Swapping side chains on a minibinder for a DinB family protein

A leucine flanked by prolines marks the site, in a long loop that runs beside a helical face of the target, a bacterial DinB family protein. The binder is a helical chain of 67 residues. Nothing here comes from a binding measurement: structures and outcomes alike are computed.

Target: MALRDALLPEFDHEMANTRKTLERVPDDKLDWKPHAKSMAMGGLAAHLSNLPTWANHTIDKDSLDLAPEGEPLPPMPPVKSRTELLELFDSNVARARAAIAAASDEELFKPWTLQNNGKQILTLPKIAVLRGFVMNHNIHHRAQLGVYLRLNDIPVPAIYGPSADESAF

Starting binder: MSYVDYLIKRLEATDDEDEIREILAEAEARFGDRHAELISALRFIYRLVKGKARKIILELLEELYSR

Predicted structure:
């Protein structure tokens, strides 16, 4: 059994759960923050929408530099709406899924290196990067977004079990 | 092959500034008003390409960020 045969069903399940959570983001709360040091709701949601692209960065190449030649990208600008968040998410998920579906075990066991302006930050097998930076990172930030929704009196979807708003038995 | 993968292939095949600008103009037209998708695609491509393509993508991103 190839690693992708186990990864794809989990990826599909987790991205469906993340989509349910993104569907709850209100257009009029995108700039809301729980704390001055926290991401705004729109920024957190955009971050979730972009996380799947790390699967492509991981599978397509053996390294990534966050600031090539010392030139980091400016922050992602705020998205304007939930519709835009979902379009971005769906596009990124489809592309990530295709990369995972095509990845051999040999590819997934290769080392992958993250750099910042030429400095090595870490080197891990690609499967570990997919596990940590894509799958676990998505779950982590999705849980954060759920708390943001609750703090704004927005229904929280059932994920792995009921919430107070869905299947409250 | 995704459209983003197609763009990467096109951009990796050239170091001609005029051709790079034409490829990016085609991409901008293709995405239309889907600005977040265009920006996300360009940010992804920026980290993969080198030389003139990377510089021109950064210019376009800075312009898009200011809209």
């Amino acid at each position: 059994m190839a690693l992708r045969d186990a990864l794809l069903p989990e990826f599909d399940h987790e991205m469906a759960n993340t989509r349910k959570t993104l569907e709850r983001v209100p257009d009029d709360k995108l700039d809301w923050k729980p704390h001055a040091k926290s991401m705004a709701m729109g920024g957190l949601a955009a971050h979730l929408s972009n996380l799947p692209t790390w699967a492509n960065h991981t599978i397509d190449k053996d390294s990534l530099d966050l600031a090539p030649e010392g030139e980091p990208l400016p922050p992602m600008p705020p998205v304007k709406s939930r519709t835009e968040l979902l379009e971005l998410f769906d596009s990124n998920v489809a592309r990530a899924r295709a990369a995972i579906a095509a990845a051999s075990d040999e590819e997934l066991f290769k080392p992958w290196t993250l750099q910042n302006n030429g400095k090595q930050i870490l080197t891990l097998p690609k499967i570990a990067v997919l596990r940590g930076f894509v799958m676990n990172h998505n779950i982590h930030h999705r849980a954060q977004l759920g708390v943001y929704l609750r703090l704004n009196d927005i229904p929280v979807p059932a994920i792995y079990g009921p919430s107070a708003d869905e299947s409250a038995f | 092959m995704s459209y983003v993968d197609y763009l990467i292939k096109r951009l990796e095949a050239t170091d001609d500034e005029d051709e790079i600008r034409e490829i990016l103009a085609e991409a901008e037209a293709r995405f239309g008003d889907r600005h977040a998708e265009l920006i996300s695609a360009l940010r992804f491509i920026y980290r993969l390409v080198k030389g003139k393509a990377r510089k021109i993508i950064l210019e376009l991103l800075e312009e898009l960020y200011s809209r």

At the outset, the binder's third helix lies across the site, from the target's E84 and L88 to its H57 and L73. The first helix faces target R95 and K61, and the fourth meets the loop. Each variant is made from, and compared with, the best design so far, called the incumbent. Swapped positions are always the binder's.

1. Problem: Assess whether E to L at position 37, with L to V at position 48, damages binding. Solution: It doesn't; predicted binding improves greatly. Binder E37 hydrogen-bonds to target S91 but holds its negative charge near target E87. L37 sheds both interactions and keeps the packing against target L88. V48 only grazes target H57 and K61, where L48 rests against K61. Relief of charge repulsion is a plausible cause, though the swaps are not separated. This variant becomes the incumbent.

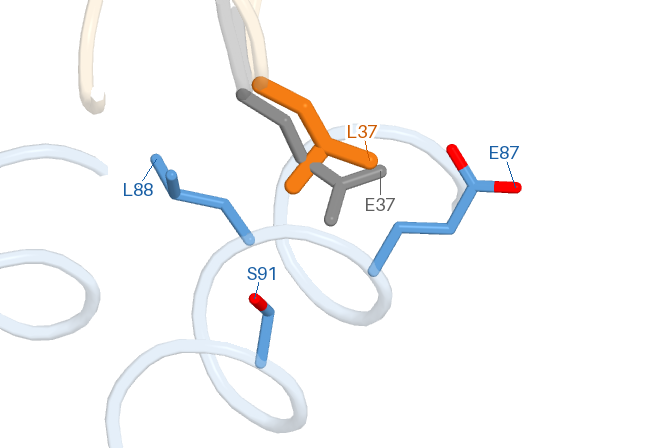
E to L at position 37 beside target E87, L88 and S91, with the old side chain gray, the new one orange and target residues blue. Only one of the repeated predictions is pictured each time, with dashes for its possible hydrogen bonds; a bond that most other predictions lack is treated as absent in the text.

2. Problem: Thinking about R to K at position 47. Worth it? Solution: Not for binding; no real change is expected. Both side chains are long and positive, and both lie against target H57 and L64. Lysine loses arginine's contact with target L73, apparently at little cost. The incumbent stays.

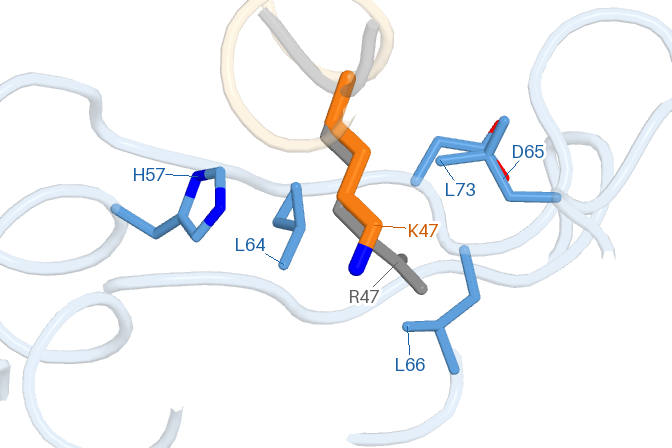
R to K at position 47, with target H57, L64 and L73.

3. Problem: Do E to Q at position 12, L to A at position 37 and R to Y at position 43 weaken or strengthen the grip? Solution: They weaken it severely, by prediction. The variant has no reliable docked arrangement, so its new contacts are unknown. In the incumbent, E12 forms a salt bridge with target K61, L37 covers target L88, and R43 lies along target L73 and M76 while hydrogen-bonding to the P74 backbone. Any of these may matter, and the swaps are dropped.

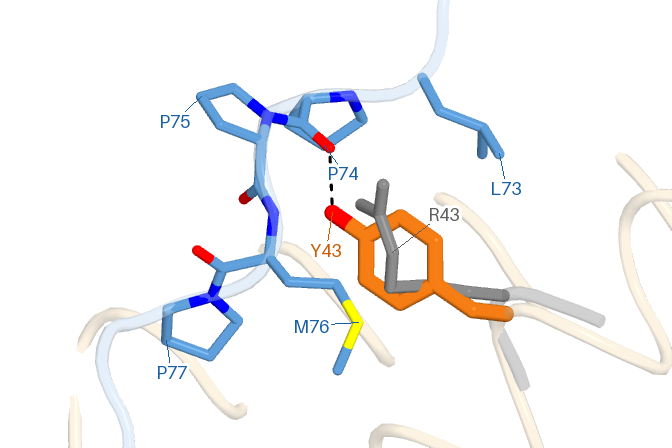
R to Y at position 43, with the target loop from L73 to P77.

4. Problem: Characterise the effect of Y to H at position 46 with V to R at position 48. Solution: Unfavourable: modelled binding suffers. The smaller H46 keeps target L73 but loses tyrosine's packing on P68 and its hydrogen bond to the E71 backbone. R48 gains a salt bridge to target D60 and a hydrogen bond to the N56 backbone, while binder S2 and V4 lose their packing on target R95. The new polar links evidently do not make up the difference, and the incumbent stands.

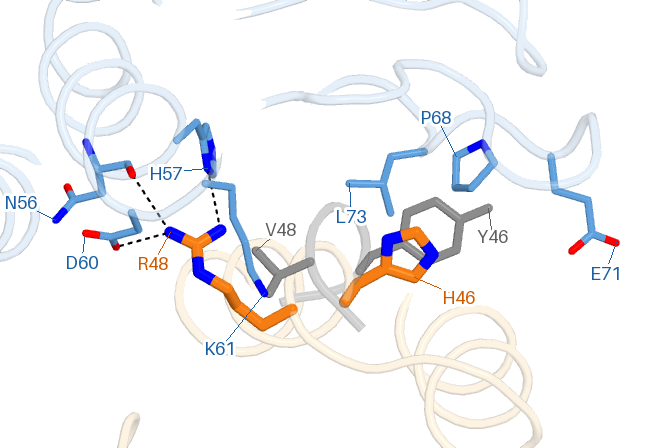
V to R at position 48 and Y to H at position 46, with target N56, D60, P68, E71 and L73.

5. Problem: Is R to Y at position 47 harmful or helpful to the complex? Solution: Helpful, the prediction says. Tyrosine gives up target H57, keeps L64 and L73, adds L66 and P68, and hydrogen-bonds to the L73 backbone. Binder L61 also comes to rest on target L73. A flat ring with a polar tip seems to suit this patch of leucines, proline and exposed backbone. The swap acts alone, so it earns the credit and joins the incumbent.

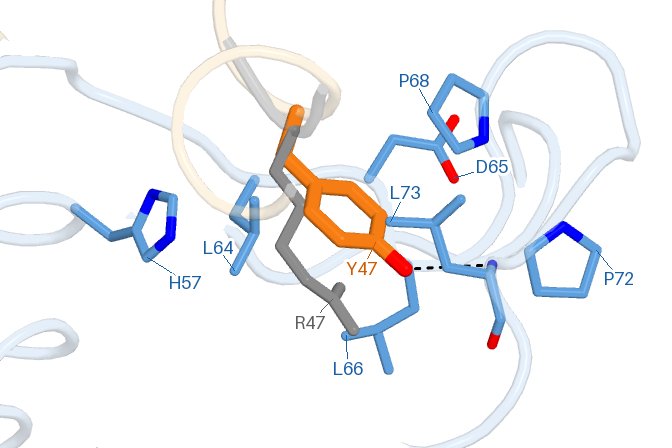
R to Y at position 47, with target L64, L66, P68 and L73.

6. Problem: Assess whether S to D at position 2, with A to E at position 25, damages binding. Solution: It doesn't; computed binding is stable. Near the binder's N terminus, D2 replaces serine's hydrogen bond to target R95 with a salt bridge, while binder F44 slips off target T53 and R95. Position 25, on the second helix, makes no lasting target contact either way. Neither swap is kept.

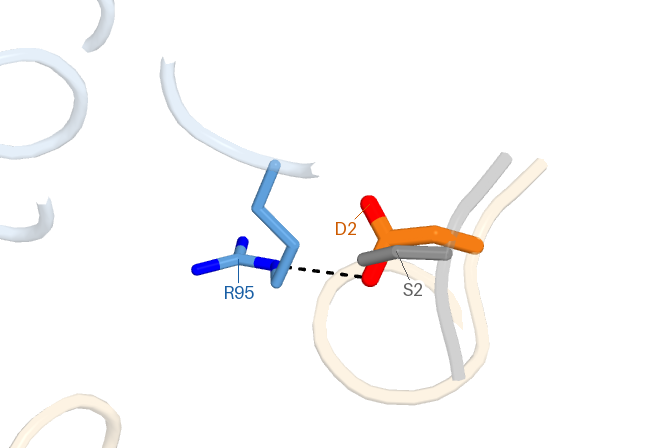
S to D at position 2, with target R95.

7. Problem: Thinking about L to H at position 37, F to Y at position 44 and Y to L at position 47. Worth it? Solution: Probably not; binding is predicted to fall. H37 adds a hydrogen bond to the target's L88 backbone, and Y44 adds one to target R95. L47 still fits against the target's leucines but cannot bond to the L73 backbone, and binder L61 leaves that residue. A looser hold on the loop may be responsible, though no swap is isolated. The incumbent remains.

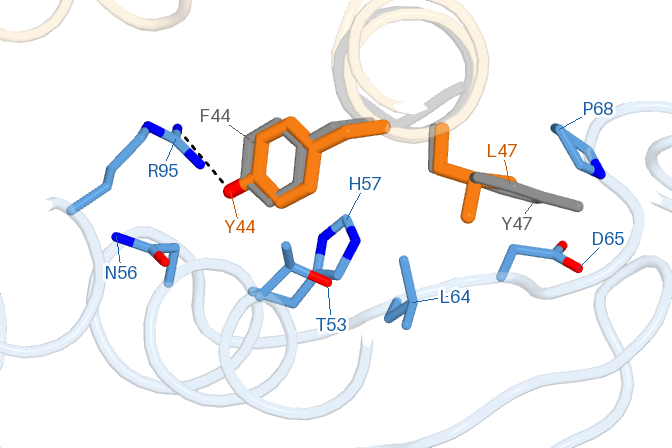
Y to L at position 47 and F to Y at position 44, with target H57, L64, P68 and R95.

8. Problem: Could you advise whether I to V at position 8, R to K at position 43 and Y to W at position 47 weaken or strengthen the grip? Solution: The modelled grip weakens sharply. V8 loses a marginal contact with target R95. K43 keeps target L73 but loses M76 and the hydrogen bond to the P74 backbone. The bulkier W47 reaches target W54 and H57, leaves P68, and bonds to the backbone of L66 instead of L73. The changes along the loop are the likelier causes. All are discarded.

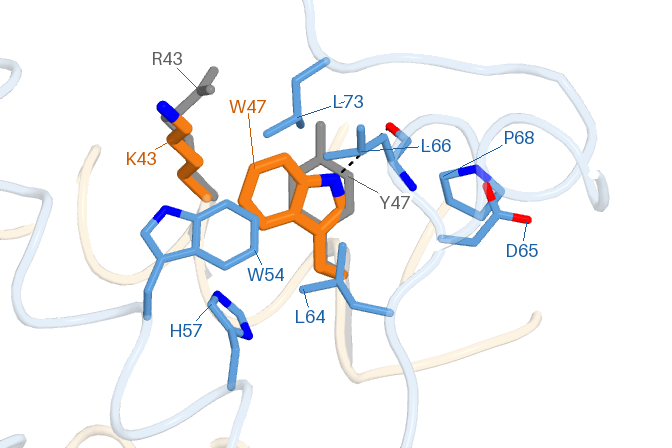
Y to W at position 47 and R to K at position 43, with target W54, H57, L66, P68 and L73.

9. Problem: Characterise the effect of F to L at position 44 with Y to W at position 47. Solution: Very unfavourable: predicted binding drops steeply. The F44 ring spans target T53, N56, H57 and R95, whereas leucine reaches only T53. W47 again trades target P68 for W54 and H57, now with no backbone hydrogen bond. Both ring positions may have lost their fit, and the incumbent is unchanged.

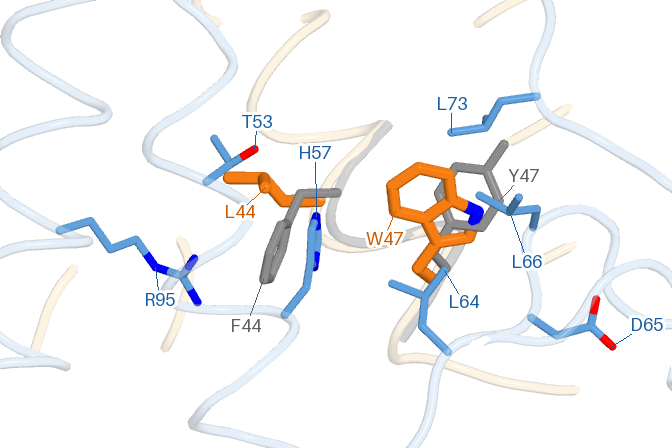
Y to W at position 47 and F to L at position 44, with target T53, H57, L73 and R95.

10. Problem: Are L to M at position 37 and I to V at position 57 harmful or helpful? Solution: Neither; they are predicted to be roughly neutral. Methionine keeps the contact with target L88 and also touches E87, which suggests that another sizeable nonpolar side chain serves here. Binder position 57 stays clear of the target. The incumbent is retained.

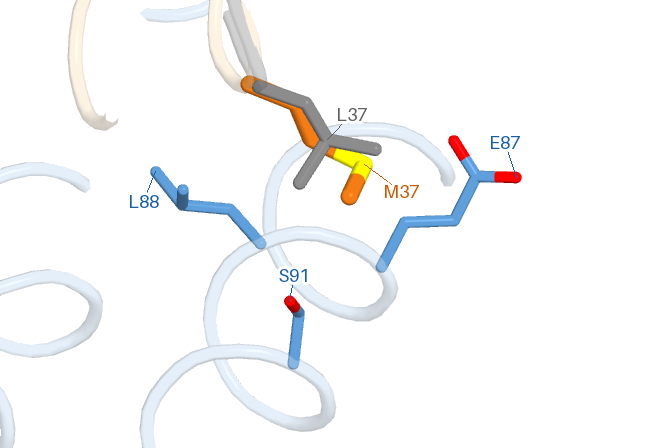
L to M at position 37, with target E87, L88 and S91.

11. Problem: Assess whether I to Q at position 8, E to Y at position 12 and Y to H at position 65 damage binding. Solution: They don't; modelled binding holds steady. Q8 and Y12 make no lasting contact, so the salt bridge to target K61 goes. H65 keeps target P77 but releases P74, and binder Y47 loses its backbone hydrogen bond. Binder R54 gains a salt bridge to target E69, which may compensate, but none of the lost links appears indispensable. The swaps are not adopted.

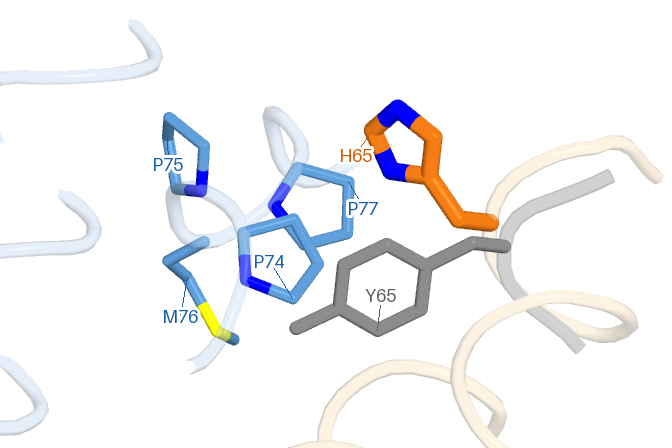
Y to H at position 65, with target P74 and P77.

12. Problem: Thinking about I to T at position 56. Worth it? Solution: Not for binding; the prediction hardly moves. Neither side chain at this fourth-helix position engages the target. A salt bridge appears between binder R54 and target E69 without evident benefit, and the incumbent stays.

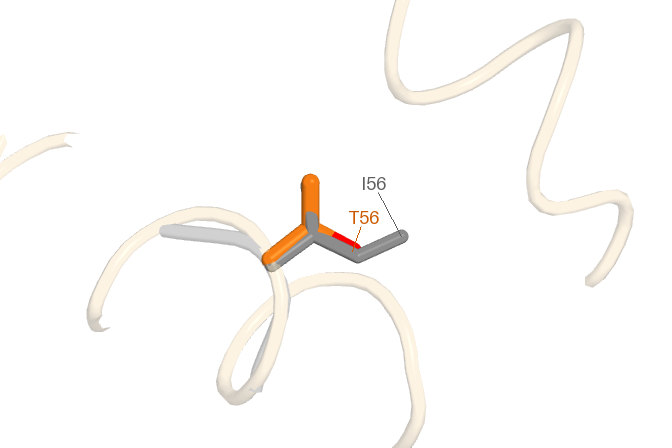
I to T at position 56, with no target residue near enough to draw.

13. Problem: Do A to V at position 36, Y to A at position 47 and R to Y at position 54 weaken or strengthen the grip? Solution: They are predicted to weaken it greatly. V36 touches target P77, E84 and L88, and Y54 rests on target E69 in place of P68. Alanine at 47 is too short to do more than brush the target patch that tyrosine fills, and binder R43 shifts off target L73. The emptied patch is the leading suspect, though not isolated. Nothing is carried forward.

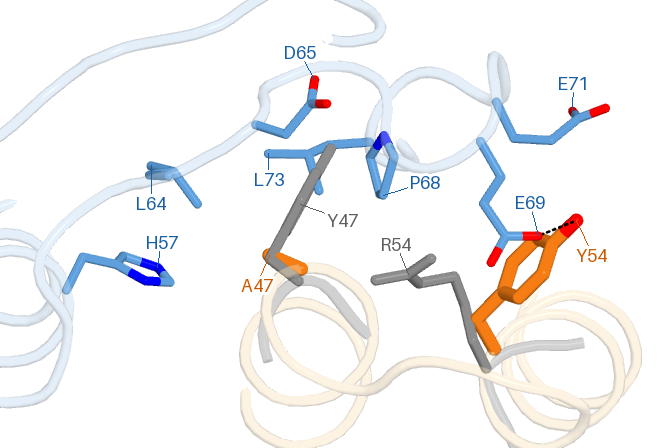
Y to A at position 47 and R to Y at position 54, with target L64, P68, E69 and L73.

14. Problem: Characterise the effect of S to D at position 2 alone. Solution: Neutral: computed binding is essentially unaltered. As in variant 6, a salt bridge to target R95 replaces the hydrogen bond, and binder F44 loses target T53 and R95. These changes may cancel, or a charge pair at the chain's end may simply be worth little. The incumbent keeps serine.

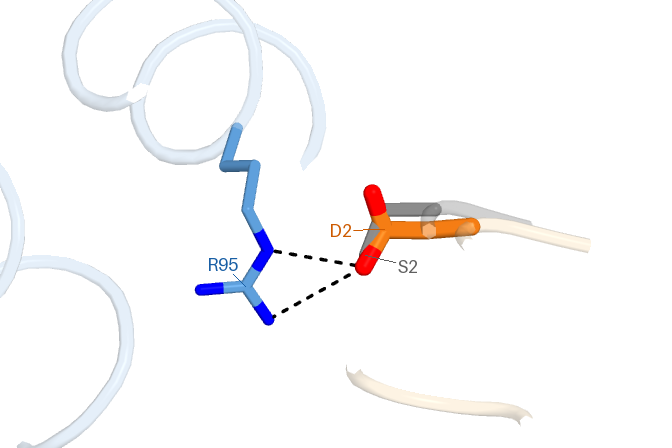
S to D at position 2, beside target R95.

15. Problem: Are S to D at position 2, S to N at position 40 and L to F at position 58 harmful or helpful? Solution: Helpful; predicted binding improves. D2 again pairs with target R95. S40 hydrogen-bonds to target N50 and touches M76, whereas the longer N40 bonds to target N92 and lies against L88. L58 only skims target E71 and L73, while the broader F58 packs against both and P74. Since D2 is neutral alone, the gain probably comes from N40, F58 or both. All three enter the incumbent.

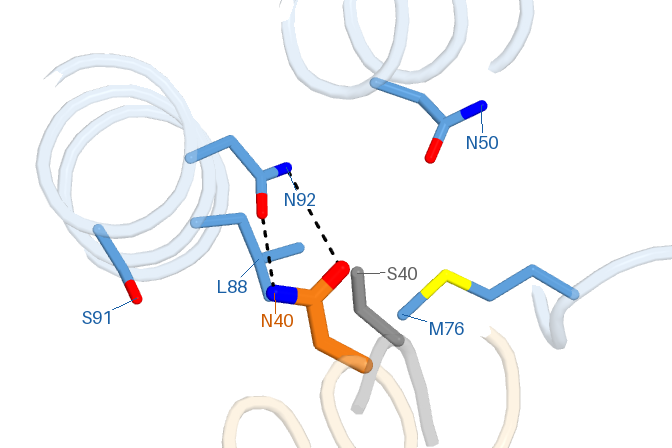
S to N at position 40, with target N50, M76, L88 and N92.

16. Problem: Assess whether H to K at position 35 damages binding. Solution: It doesn't; binding is expected to stay level. Although this position is on the binder's third helix, neither side chain makes a persistent target contact, so the added charge seems to find no partner. The incumbent stands.

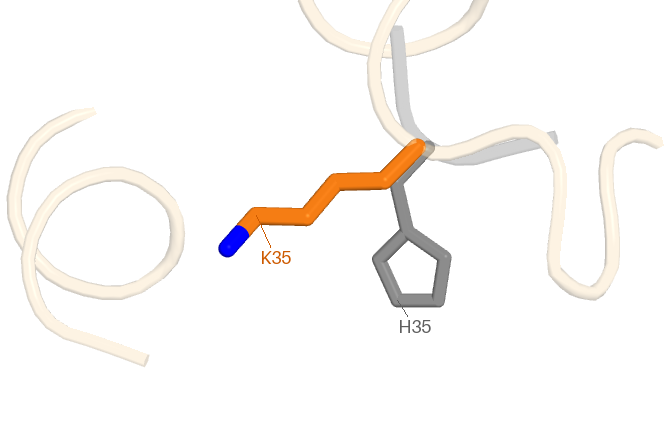
H to K at position 35, with no target residue within drawing range.

17. Problem: Thinking about L to E at position 37 and Y to E at position 46. Worth it? Solution: Probably not; binding is predicted to fall a long way, and no dependable complex emerges. L37 normally lies against target E87 and L88, and Y46 covers target P68 and L73 while bonding to the E71 backbone. Both swaps plausibly exchange packing for a negative charge near a target glutamate, but new contacts cannot be read. Both are dropped.

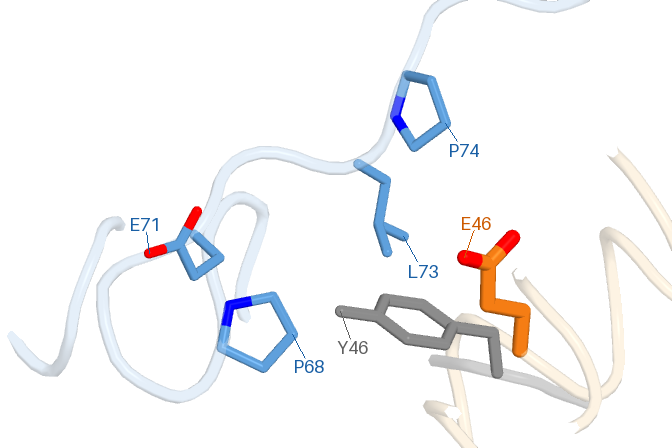
Y to E at position 46, with target P68, E71, L73 and P74.

18. Problem: Could you advise whether V to L at position 4, A to V at position 36 and Y to W at position 47 weaken or strengthen the grip? Solution: The predicted grip weakens. L4 keeps target R95, and V36 keeps target E84 and L88. W47 reaches target W54 and H57 but loses P68 and the L73 backbone bond, while binder F58 and L61 both leave target L73. Tryptophan may disturb the packing around that leucine, though it is never tried alone. The incumbent holds.

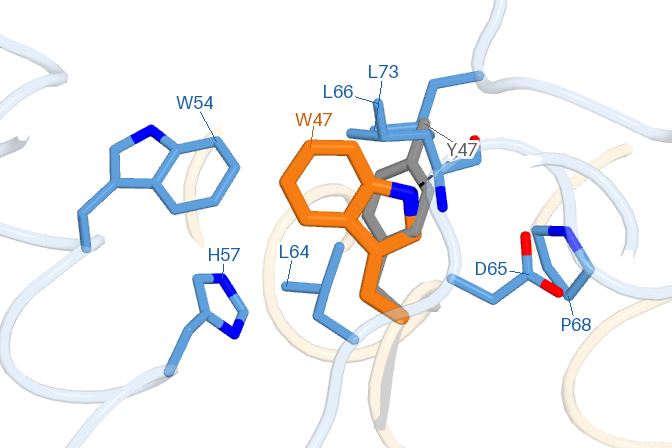
Y to W at position 47, with target W54, H57, P68 and L73.

The best design is variant 15, which has a confidently modelled interface and is predicted to bind far better than the start. It carries D2, L37, N40, Y47, V48 and F58.

Final binder: MDYVDYLIKRLEATDDEDEIREILAEAEARFGDRHALLINALRFIYYVVKGKARKIIFELLEELYSR

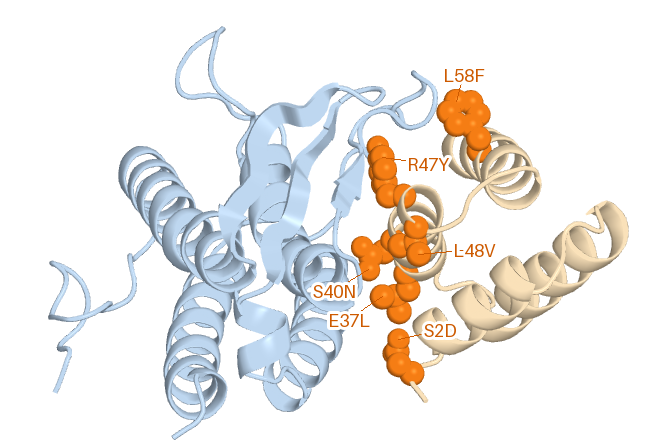
The whole final complex, with the target pale blue, the binder pale orange and side chains that differ from the start as orange spheres.

What does this target want? The predictions favor a binder that surrounds target L73 and its neighbouring prolines. Tyrosine at binder position 47 has the clearest support, pairing a flat ring with a hydroxyl. Binder R43 and Y46 combine packing with hydrogen bonds to the loop backbone, and F58 and L61 add nonpolar cover. On the helical face, the predictions favor leucine or methionine at 37 against target L88, asparagine at 40 toward target N92, and a ring at 44 over target N56 and H57. Apart from position 47, these preferences rest on swaps made in groups.

The predictions argue against glutamate at 37 or 46, against replacing R43, and against alanine, leucine or tryptophan in place of Y47, again judging from combined swaps. Extra salt bridges and swaps away from the interface show little predicted benefit. The better prospect is close, mostly nonpolar packing along the loop and over target L88.